Mutating a minibinder against a bacterial DUF541 protein

Target, a bacterial DUF541 domain-containing protein: MSKYIPILLFTLSLFVTKACYPVSHVIIGDKKTPINYADVKVYTDYPDNYEKIAIIESSSDLAYKDFSIELTHQEKTNKALERLKKEAALLGANGVVIQNISTNIKQHFSYNENGASSRHEKQKELNAIAIFVK

Starting design, a 69-residue minibinder: SVEIIIEIAKRKGSPKLAAYYFREMIKKGGEKARKDIIREIREISKRADKNGDDDTEFFAMQVLILLQQ

Folding the sequences together gives this model.
């Protein structure tokens, strides 16, 4: 029993790292051979004949980039969409069905000799279903 | 106008309906109309985001996707 506690803590730490990645997925079907992301079609409705592959969440977050640059609303949306298509393509999906858009607010704290301050950064998140259209 | 078409189509839950009307306007008004319509839809989405109206923001995004295909 006690020898599994370090394994459980390590496993839980993997789950809490989601905010550090601009894209994540949950496999719900069969992955296919990866394709070029430019060939991934974006759908507003499910097409007639398809297989579900995964649920994908993508973000506009610039995790390792200059936080002083604020993307426009359209640039955030486009970044999240690009990441969505790239992740779908790696899973072998040739389509994605967009489900919703949401906002993730990141709070940044800074410290100097005069005190602490904070700022908020909005990021856009897209949720979609990666599919293979037959 | 663009806002009225978006409002009507959103009530019906049909981004395809909005895209159809905008495509007809683009046929009549050419590339200038296309640029103006896309700009206005983007502003609707941006304003919806600012106001926390996720449904309108998403609906406008769906219409933009359809118009750019």
């Amino acid at each position: 029993m006690s020898k599994y506690i370090p394994i459980l803590l390590f496993t839980l730490s993997l789950f809490v790292t989601k905010a550090c990645y601009p894209v994540s997925h949950v496999i719900i079907g069969d992955k296919k051979t990866p394709i070029n992301y430019a060939d991934v079609k974006v759908y507003t409705d499910y097409p007639d004949n398809y297989e579900k592959i995964a649920i994908i969440e993508s973000s506009s977050d610039l995790a390792y980039k200059d936080f002083s640059i604020e993307l426009t609303h359209q640039e955030k949306t486009n970044k999240a969409l690009e990441r969505l298509k790239k992740e779908a393509a790696l899973l072998g999906a040739n389509g994605v069905v967009i489900q919703n858009i949401s906002t993730n607010i990141k709070q940044h704290f800074s410290y100097n000799e005069n005190g602490a301050s904070s700022r908020h950064e909005k990021q856009k998140e897209l949720n979609a279903i990666a599919i293979f259209v037959k | 106008s663009v806002e009225i078409i978006i409002e009507i189509a959103k009530r019906k839950g049909s981004p395809k309906l909005a895209a159809y009307y905008f495509r007809e306007m683009i046929k009549k008004g050419g590339e200038k109309a296309r640029k103006d319509i896309i700009r206005e839809i983007r502003e609707i989405s941006k304003r919806a985001d600012k106001n926390g109206d996720d449904d309108t923001e998403f609906f406008a995004m769906q219409v933009l996707i359809l118009l750019q295909q």

The target site spanned strand residues K41, V42, I98 to T103, K122, K124 and L126, helical residues H73, Q74 and T77, and loop residues T44 and D45. The starting binder met it mainly with helices 3 and 4. All structures and effects described here were computed, with the modelled interface as the basis for comparison, and none was measured.

Variant 1 changed D to L at position 49, in binder helix 3, and predicted affinity decreased sharply. The aspartate had rested against target H73 and formed salt bridges with target K122 and K124. With leucine, no reliable binding arrangement emerged. A hydrocarbon side chain cannot pair with lysines, which probably explained the loss.

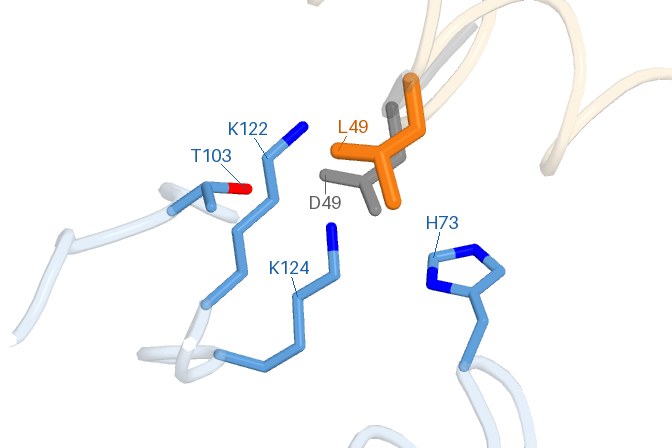
D to L at position 49 near target H73, K122 and K124, with the old side chain in gray, the new one in orange and target residues in blue. Here and below, any dashes link polar atoms that lie close in one sampled model; the text counts only contacts that most of the models share.

Variant 2 combined R to Q at position 42, in helix 3, with D to E at position 54, in helix 4. Predicted affinity increased, and this became the current lead. Binder Q42 lay against target Q74, as the arginine had. Binder D54 had only grazed target I101, whereas the longer glutamate settled against S102. The extra reach may have helped, though the two mutations were not tested separately.

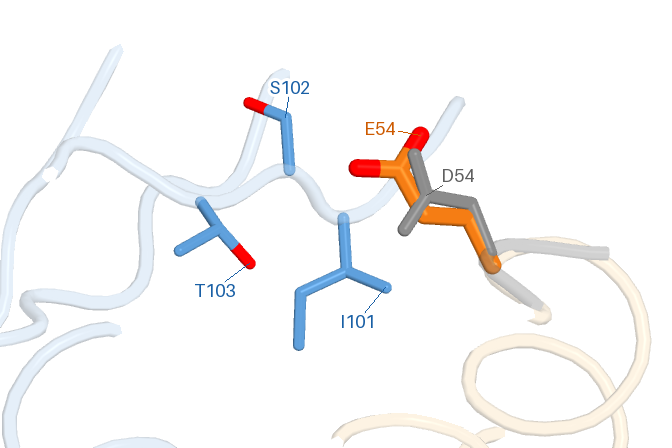
D to E at position 54, with target I101, S102 and T103.

Variant 3 carried F to Q at position 58 and L to T at position 66, both in helix 4. The result was a large decrease in predicted affinity. Binder F58 had covered the target strand from I98 to I101, and binder L66 had touched target T44. With smaller, more polar side chains at both positions, the binder could not be placed reliably, plausibly for lack of nonpolar surface.

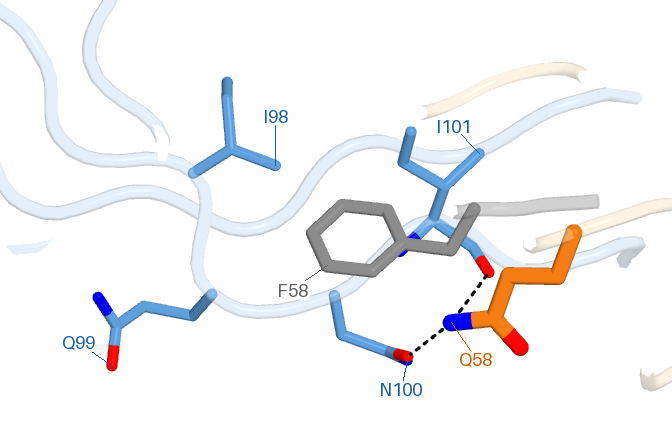
F to Q at position 58, with target I98, Q99, N100 and I101.

Variant 4, K to R at position 16 in helix 2, left predicted affinity essentially unchanged. Arginine kept the salt bridge to target D45, and binder I65 picked up contact with target T44. Either positive side chain seemed to serve, and the current lead retained lysine.

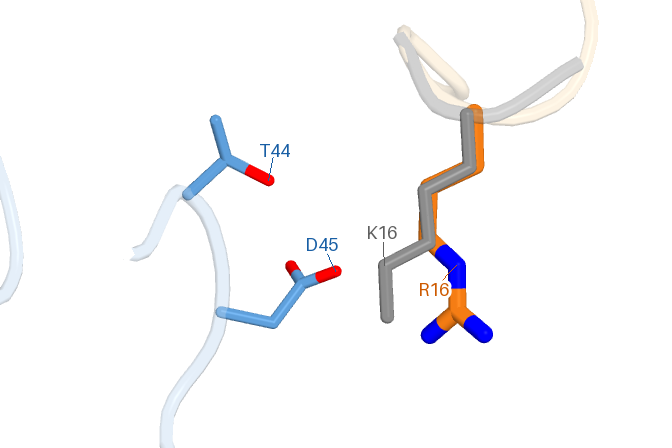
K to R at position 16, with target T44 and D45.

Variant 5 changed F to A at position 58, and predicted affinity fell steeply. A methyl group could not span target I98 to I101 as the ring had, and no dependable complex was modelled. This single mutation showed how heavily the current lead relied on that side chain.

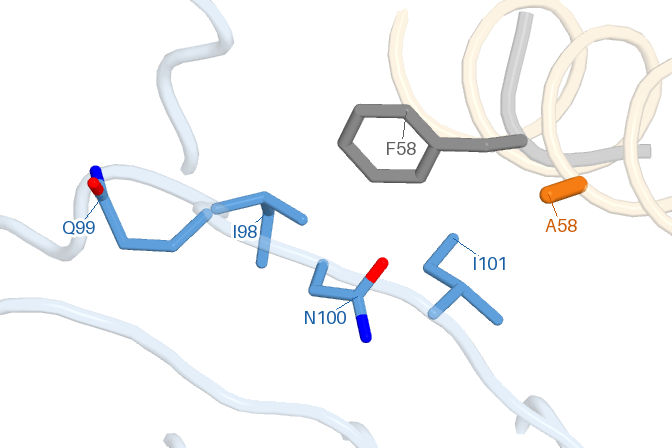
F to A at position 58, with target I98 through I101.

Variant 6 paired P to M at position 15, in helix 2, with F to Q at position 58. Predicted affinity decreased greatly. The proline had only brushed target T44, while the phenylalanine had lain across the target strand. The binder's placement became uncertain. Losing the ring was the likelier cause, although replacing proline could also have disturbed the helix.

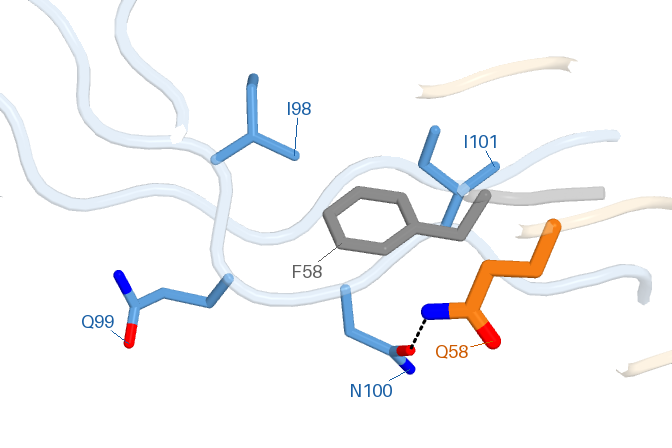
F to Q at position 58, beside the target strand from I98 to I101.

Variant 7 made K to R at position 16 and F to I at position 58, giving a large drop in predicted affinity. Neither the salt bridge to target D45 nor the strand contacts could be traced in the unreliable model. Since R16 alone had been neutral, suspicion fell on isoleucine. It is hydrophobic, but its short, branched shape probably substituted poorly for a flat ring.

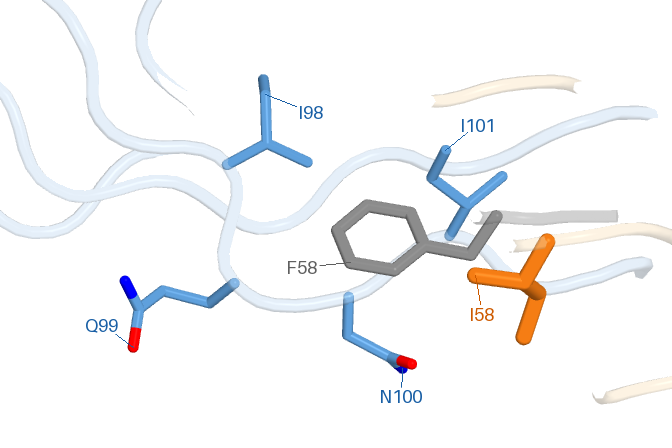
F to I at position 58, with target I98, Q99, N100 and I101.

Variant 8 introduced K to D at position 50, in helix 3, and M to L at position 61, in helix 4. Predicted affinity rose, making this the current lead. Binder K50 had made no consistent contact, while D50 sat at the edge of target K122, where a negative charge could be more welcome. Binder L61 kept methionine's contact with target T77 but not with L126. Elsewhere, binder D49 pressed against target K124, and binder I65 gained contacts with target T44 and I98. Either mutation could have contributed.

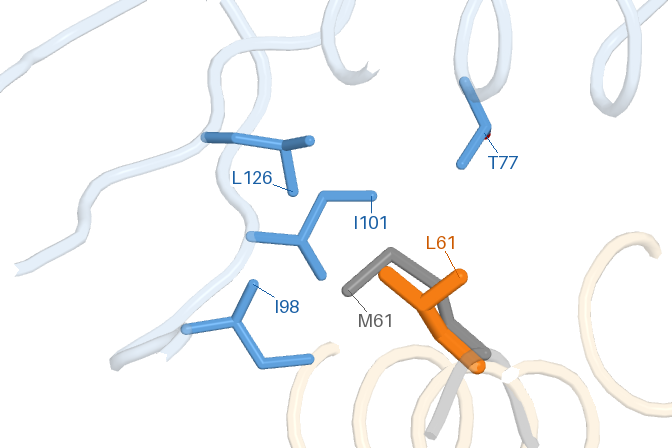
M to L at position 61, with target T77, I98, I101 and L126.

Variant 9 restored two starting residues, through Q to R at position 42 and D to K at position 50. Predicted affinity decreased. Binder R42 added a hydrogen bond to target Q74, and binder E54 gained one to target T103, but binder D49 lost its packing against target K124. Binder K50 remained at the fringe of target K122. Added positive charge near the target lysines may have outweighed the new hydrogen bonds.

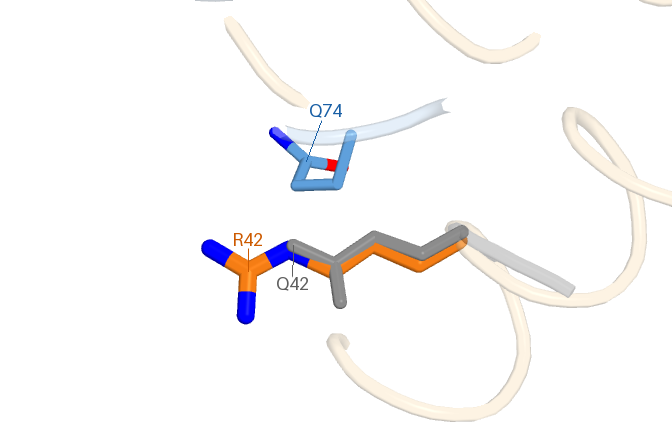
Q to R at position 42, with target Q74.

In variant 10, E to D at position 54 and L to M at position 66 lowered predicted affinity. In the current lead, binder E54 touched target S102 and hydrogen-bonded to the backbone of T103. The shorter aspartate lost both and only skimmed target I101. Binder M66 still met target T44, so the shortened acid was the more likely culprit.

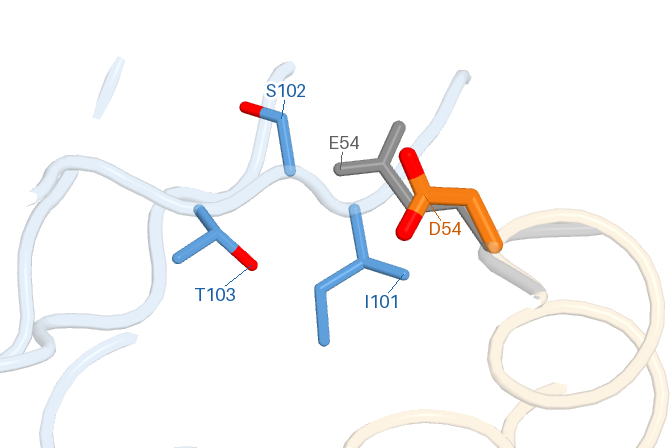
E to D at position 54, with target I101, S102 and T103.

Variant 11 changed L to Y at position 61 and I to G at position 65, both in helix 4, and predicted affinity decreased drastically. Binder L61 had contacted target T77, and binder I65 had nestled against target V42, T44 and I98. No trustworthy arrangement remained. Tyrosine may have crowded the interface, while glycine removed a nonpolar side chain and may have weakened the helix.

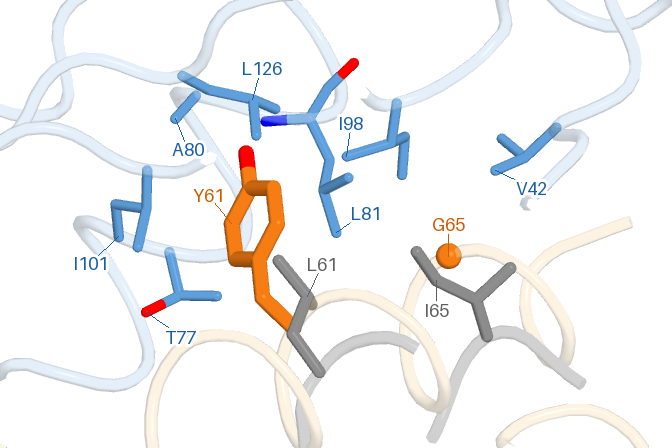
L to Y at position 61 and I to G at position 65, with target residues including V42, T77 and I98.

Variant 12 combined E to A at position 54 with Q to F at position 62, in helix 4. A large decrease in predicted affinity followed. Alanine gave up the contacts with target S102 and T103. Binder F62 kept glutamine's contact with target T44 and reached I98, but binder I65 lost both of those partners and met target L81. Binder D49 also packed less well against target K124. The ring may have displaced its neighbour, compounding the loss at position 54.

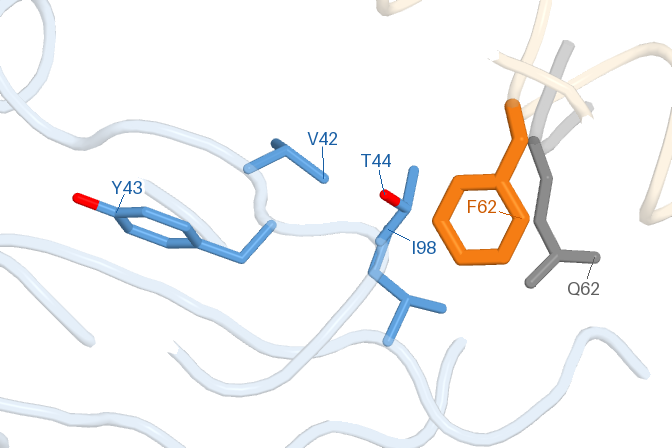
Q to F at position 62, with target V42, Y43, T44 and I98.

Variant 13 carried Q to A at position 62 and Q to L at position 69, the binder's unstructured last residue. Predicted affinity went down. Alanine still touched target T44, although binder I65 lost target I98. Binder Q69 had hydrogen-bonded to the backbone of target V42, which a leucine side chain cannot do, and L69 found no lasting partner. That missing bond plausibly contributed.

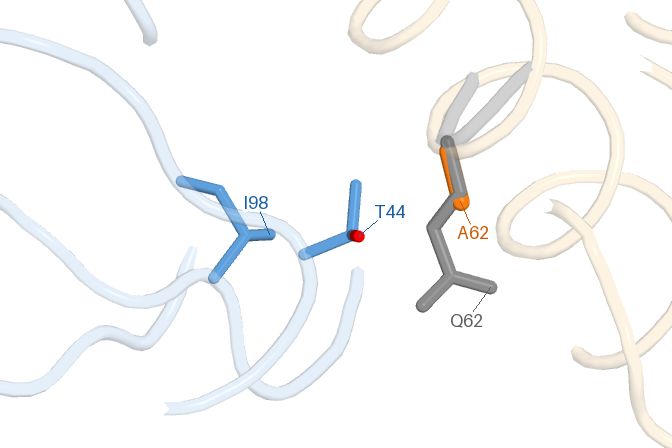
Q to A at position 62, with target T44 and I98.

Variant 14 made D to E at position 49 and E to F at position 54, and predicted affinity dropped sharply. Binder E49 kept its contacts with target H73 and K124 and hydrogen-bonded to T103, but the salt bridge to target K122 passed to binder D50. Binder F54 lost target S102 and the backbone bond to T103. Binder L61 gained target I101, while binder I65 lost target I98. An aromatic ring seemed ill suited to the polar strand edge, though the longer acid at position 49 may have shared the blame.

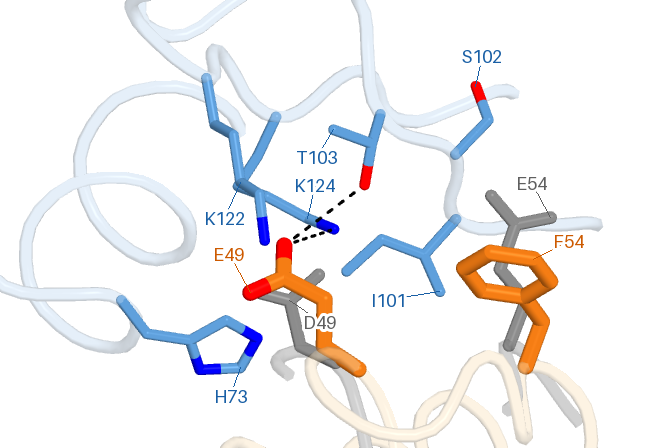
D to E at position 49 and E to F at position 54, with target residues including H73, T103, K122 and K124.

With variant 15, K to F at position 16 and F to L at position 58, predicted affinity decreased. Binder F16 could not form the salt bridge to target D45. Binder L58 held target N100 and I101 but no longer reached I98 or Q99. Binder I65 also lost target I98, while binder D49 gained a hydrogen bond to target T103. Unlike the earlier replacements at position 58, leucine left a defined complex, though in a different background, and it appeared to fill only part of the ring's role.

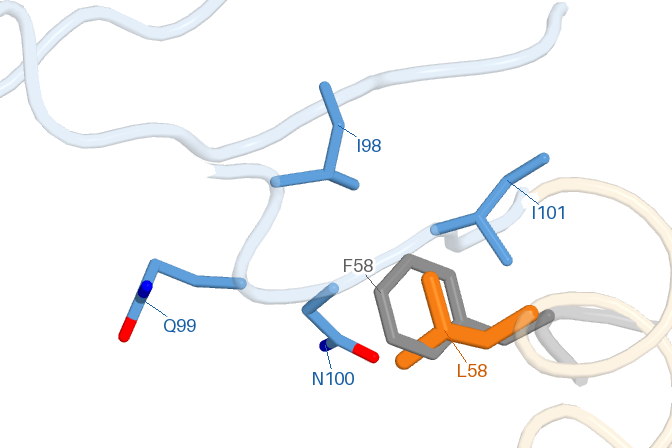
F to L at position 58, with target I98, Q99, N100 and I101.

Variant 16 paired K to N at position 16 with D to W at position 50, and predicted affinity declined. The short, neutral asparagine hardly reached target D45, and the salt bridge was gone. Tryptophan, for all its bulk, stayed as marginal to target K122 as aspartate had been. Each mutation removed a charge complementary to the nearby target residue, so both may have mattered.

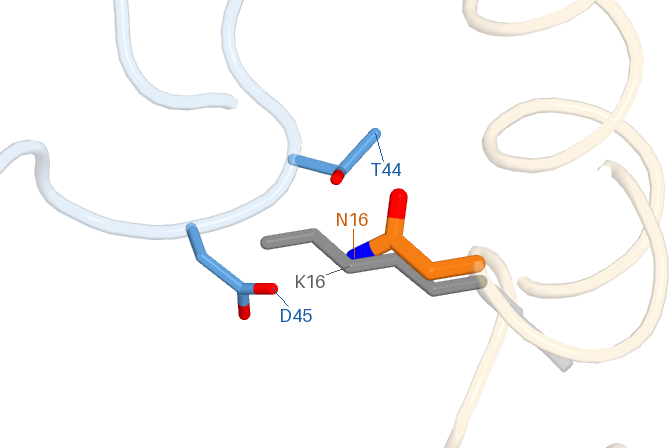
K to N at position 16, with target T44 and D45.

Variant 17 changed D to Y at position 49 and E to H at position 57, in helix 4. Predicted affinity decreased severely. Binder D49 had paired with target K122 and K124. Binder E57 had also paired with K124, hydrogen-bonded to target H73 and lain against I101. Without these acids the binder had no well-defined placement, consistent with a need for negative charge opposite the lysines.

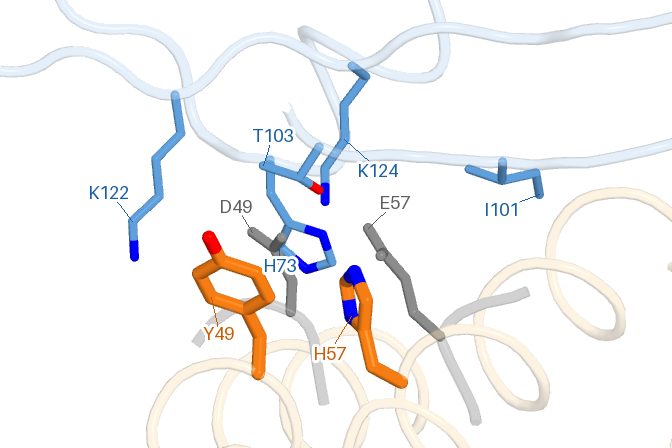
D to Y at position 49 and E to H at position 57, with target residues including H73, K122 and K124.

Variant 18, D to G at position 50, decreased predicted affinity. Both residues made only marginal contact with target K122, so the contacts did not explain the result. Aspartate may have offered longer-range attraction to the lysines, or glycine may have loosened helix 3.

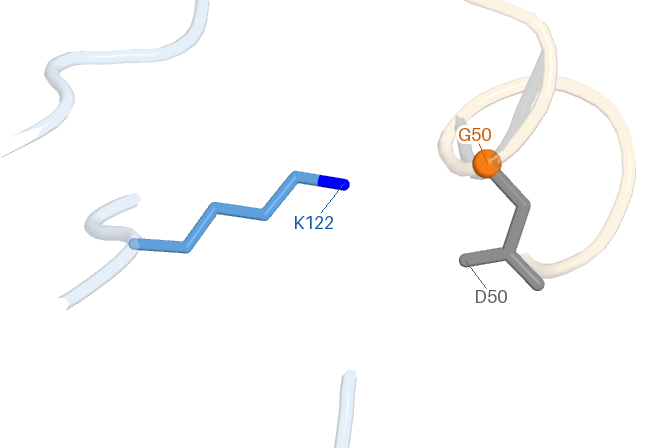
D to G at position 50, with target K122.

Variant 19, L to Q at position 64 in helix 4, increased predicted affinity and became the current lead. Both side chains only grazed target Q74, and binder I65 lost its contacts with target T44 and I98. The contacts gave no reason for the gain, though a polar residue may have suited this edge of the interface.

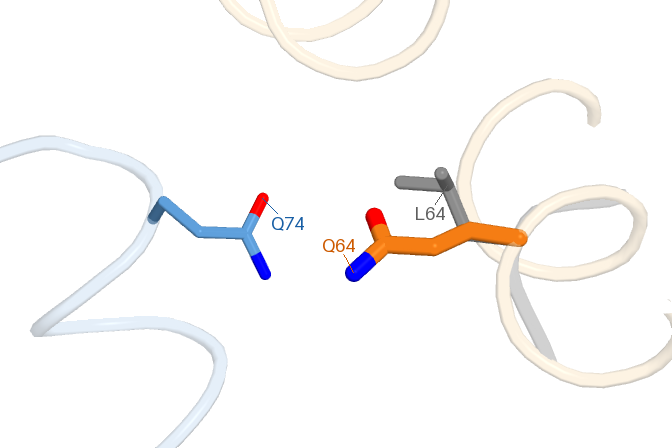
L to Q at position 64, with target Q74.

Variant 19 was the best design overall, with a confidently modelled interface and a large increase in predicted affinity over the start. It carried R to Q at position 42, K to D at position 50, D to E at position 54, M to L at position 61 and L to Q at position 64.

Final design: SVEIIIEIAKRKGSPKLAAYYFREMIKKGGEKARKDIIREIQEISKRADDNGDEDTEFFALQVQILLQQ

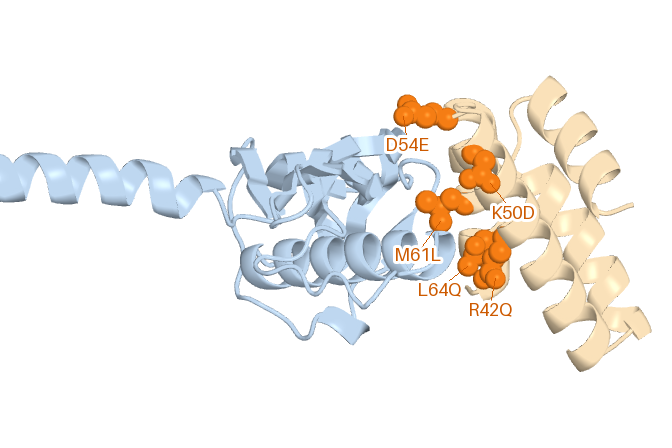
The final complex, with the target in pale blue, the binder in pale orange and side chains that differ from the start as orange spheres.

Taken together, the predictions favored a binder with an acidic cluster beside a nonpolar helical face. The clearest needs were aspartate at position 49, facing target K122 and K124, and phenylalanine at position 58, covering target I98 to I101. They were supported by binder E57 against target H73 and K124, binder D50 near the lysines, and binder E54, long enough to reach target S102 and T103. Aliphatic side chains at binder positions 61, 65 and 66 met target T77, V42 and T44, respectively, though these were changed only in pairs of mutations. Around the edges, the predictions favored lysine or arginine at position 16 for target D45, and glutamine at positions 42, 62, 64 and 69, of which only position 64 was tested alone. They argued against removing the acids, shrinking the side chain at position 58, or placing glycine in the interface helices, and every variant that introduced a new aromatic residue had lower predicted affinity.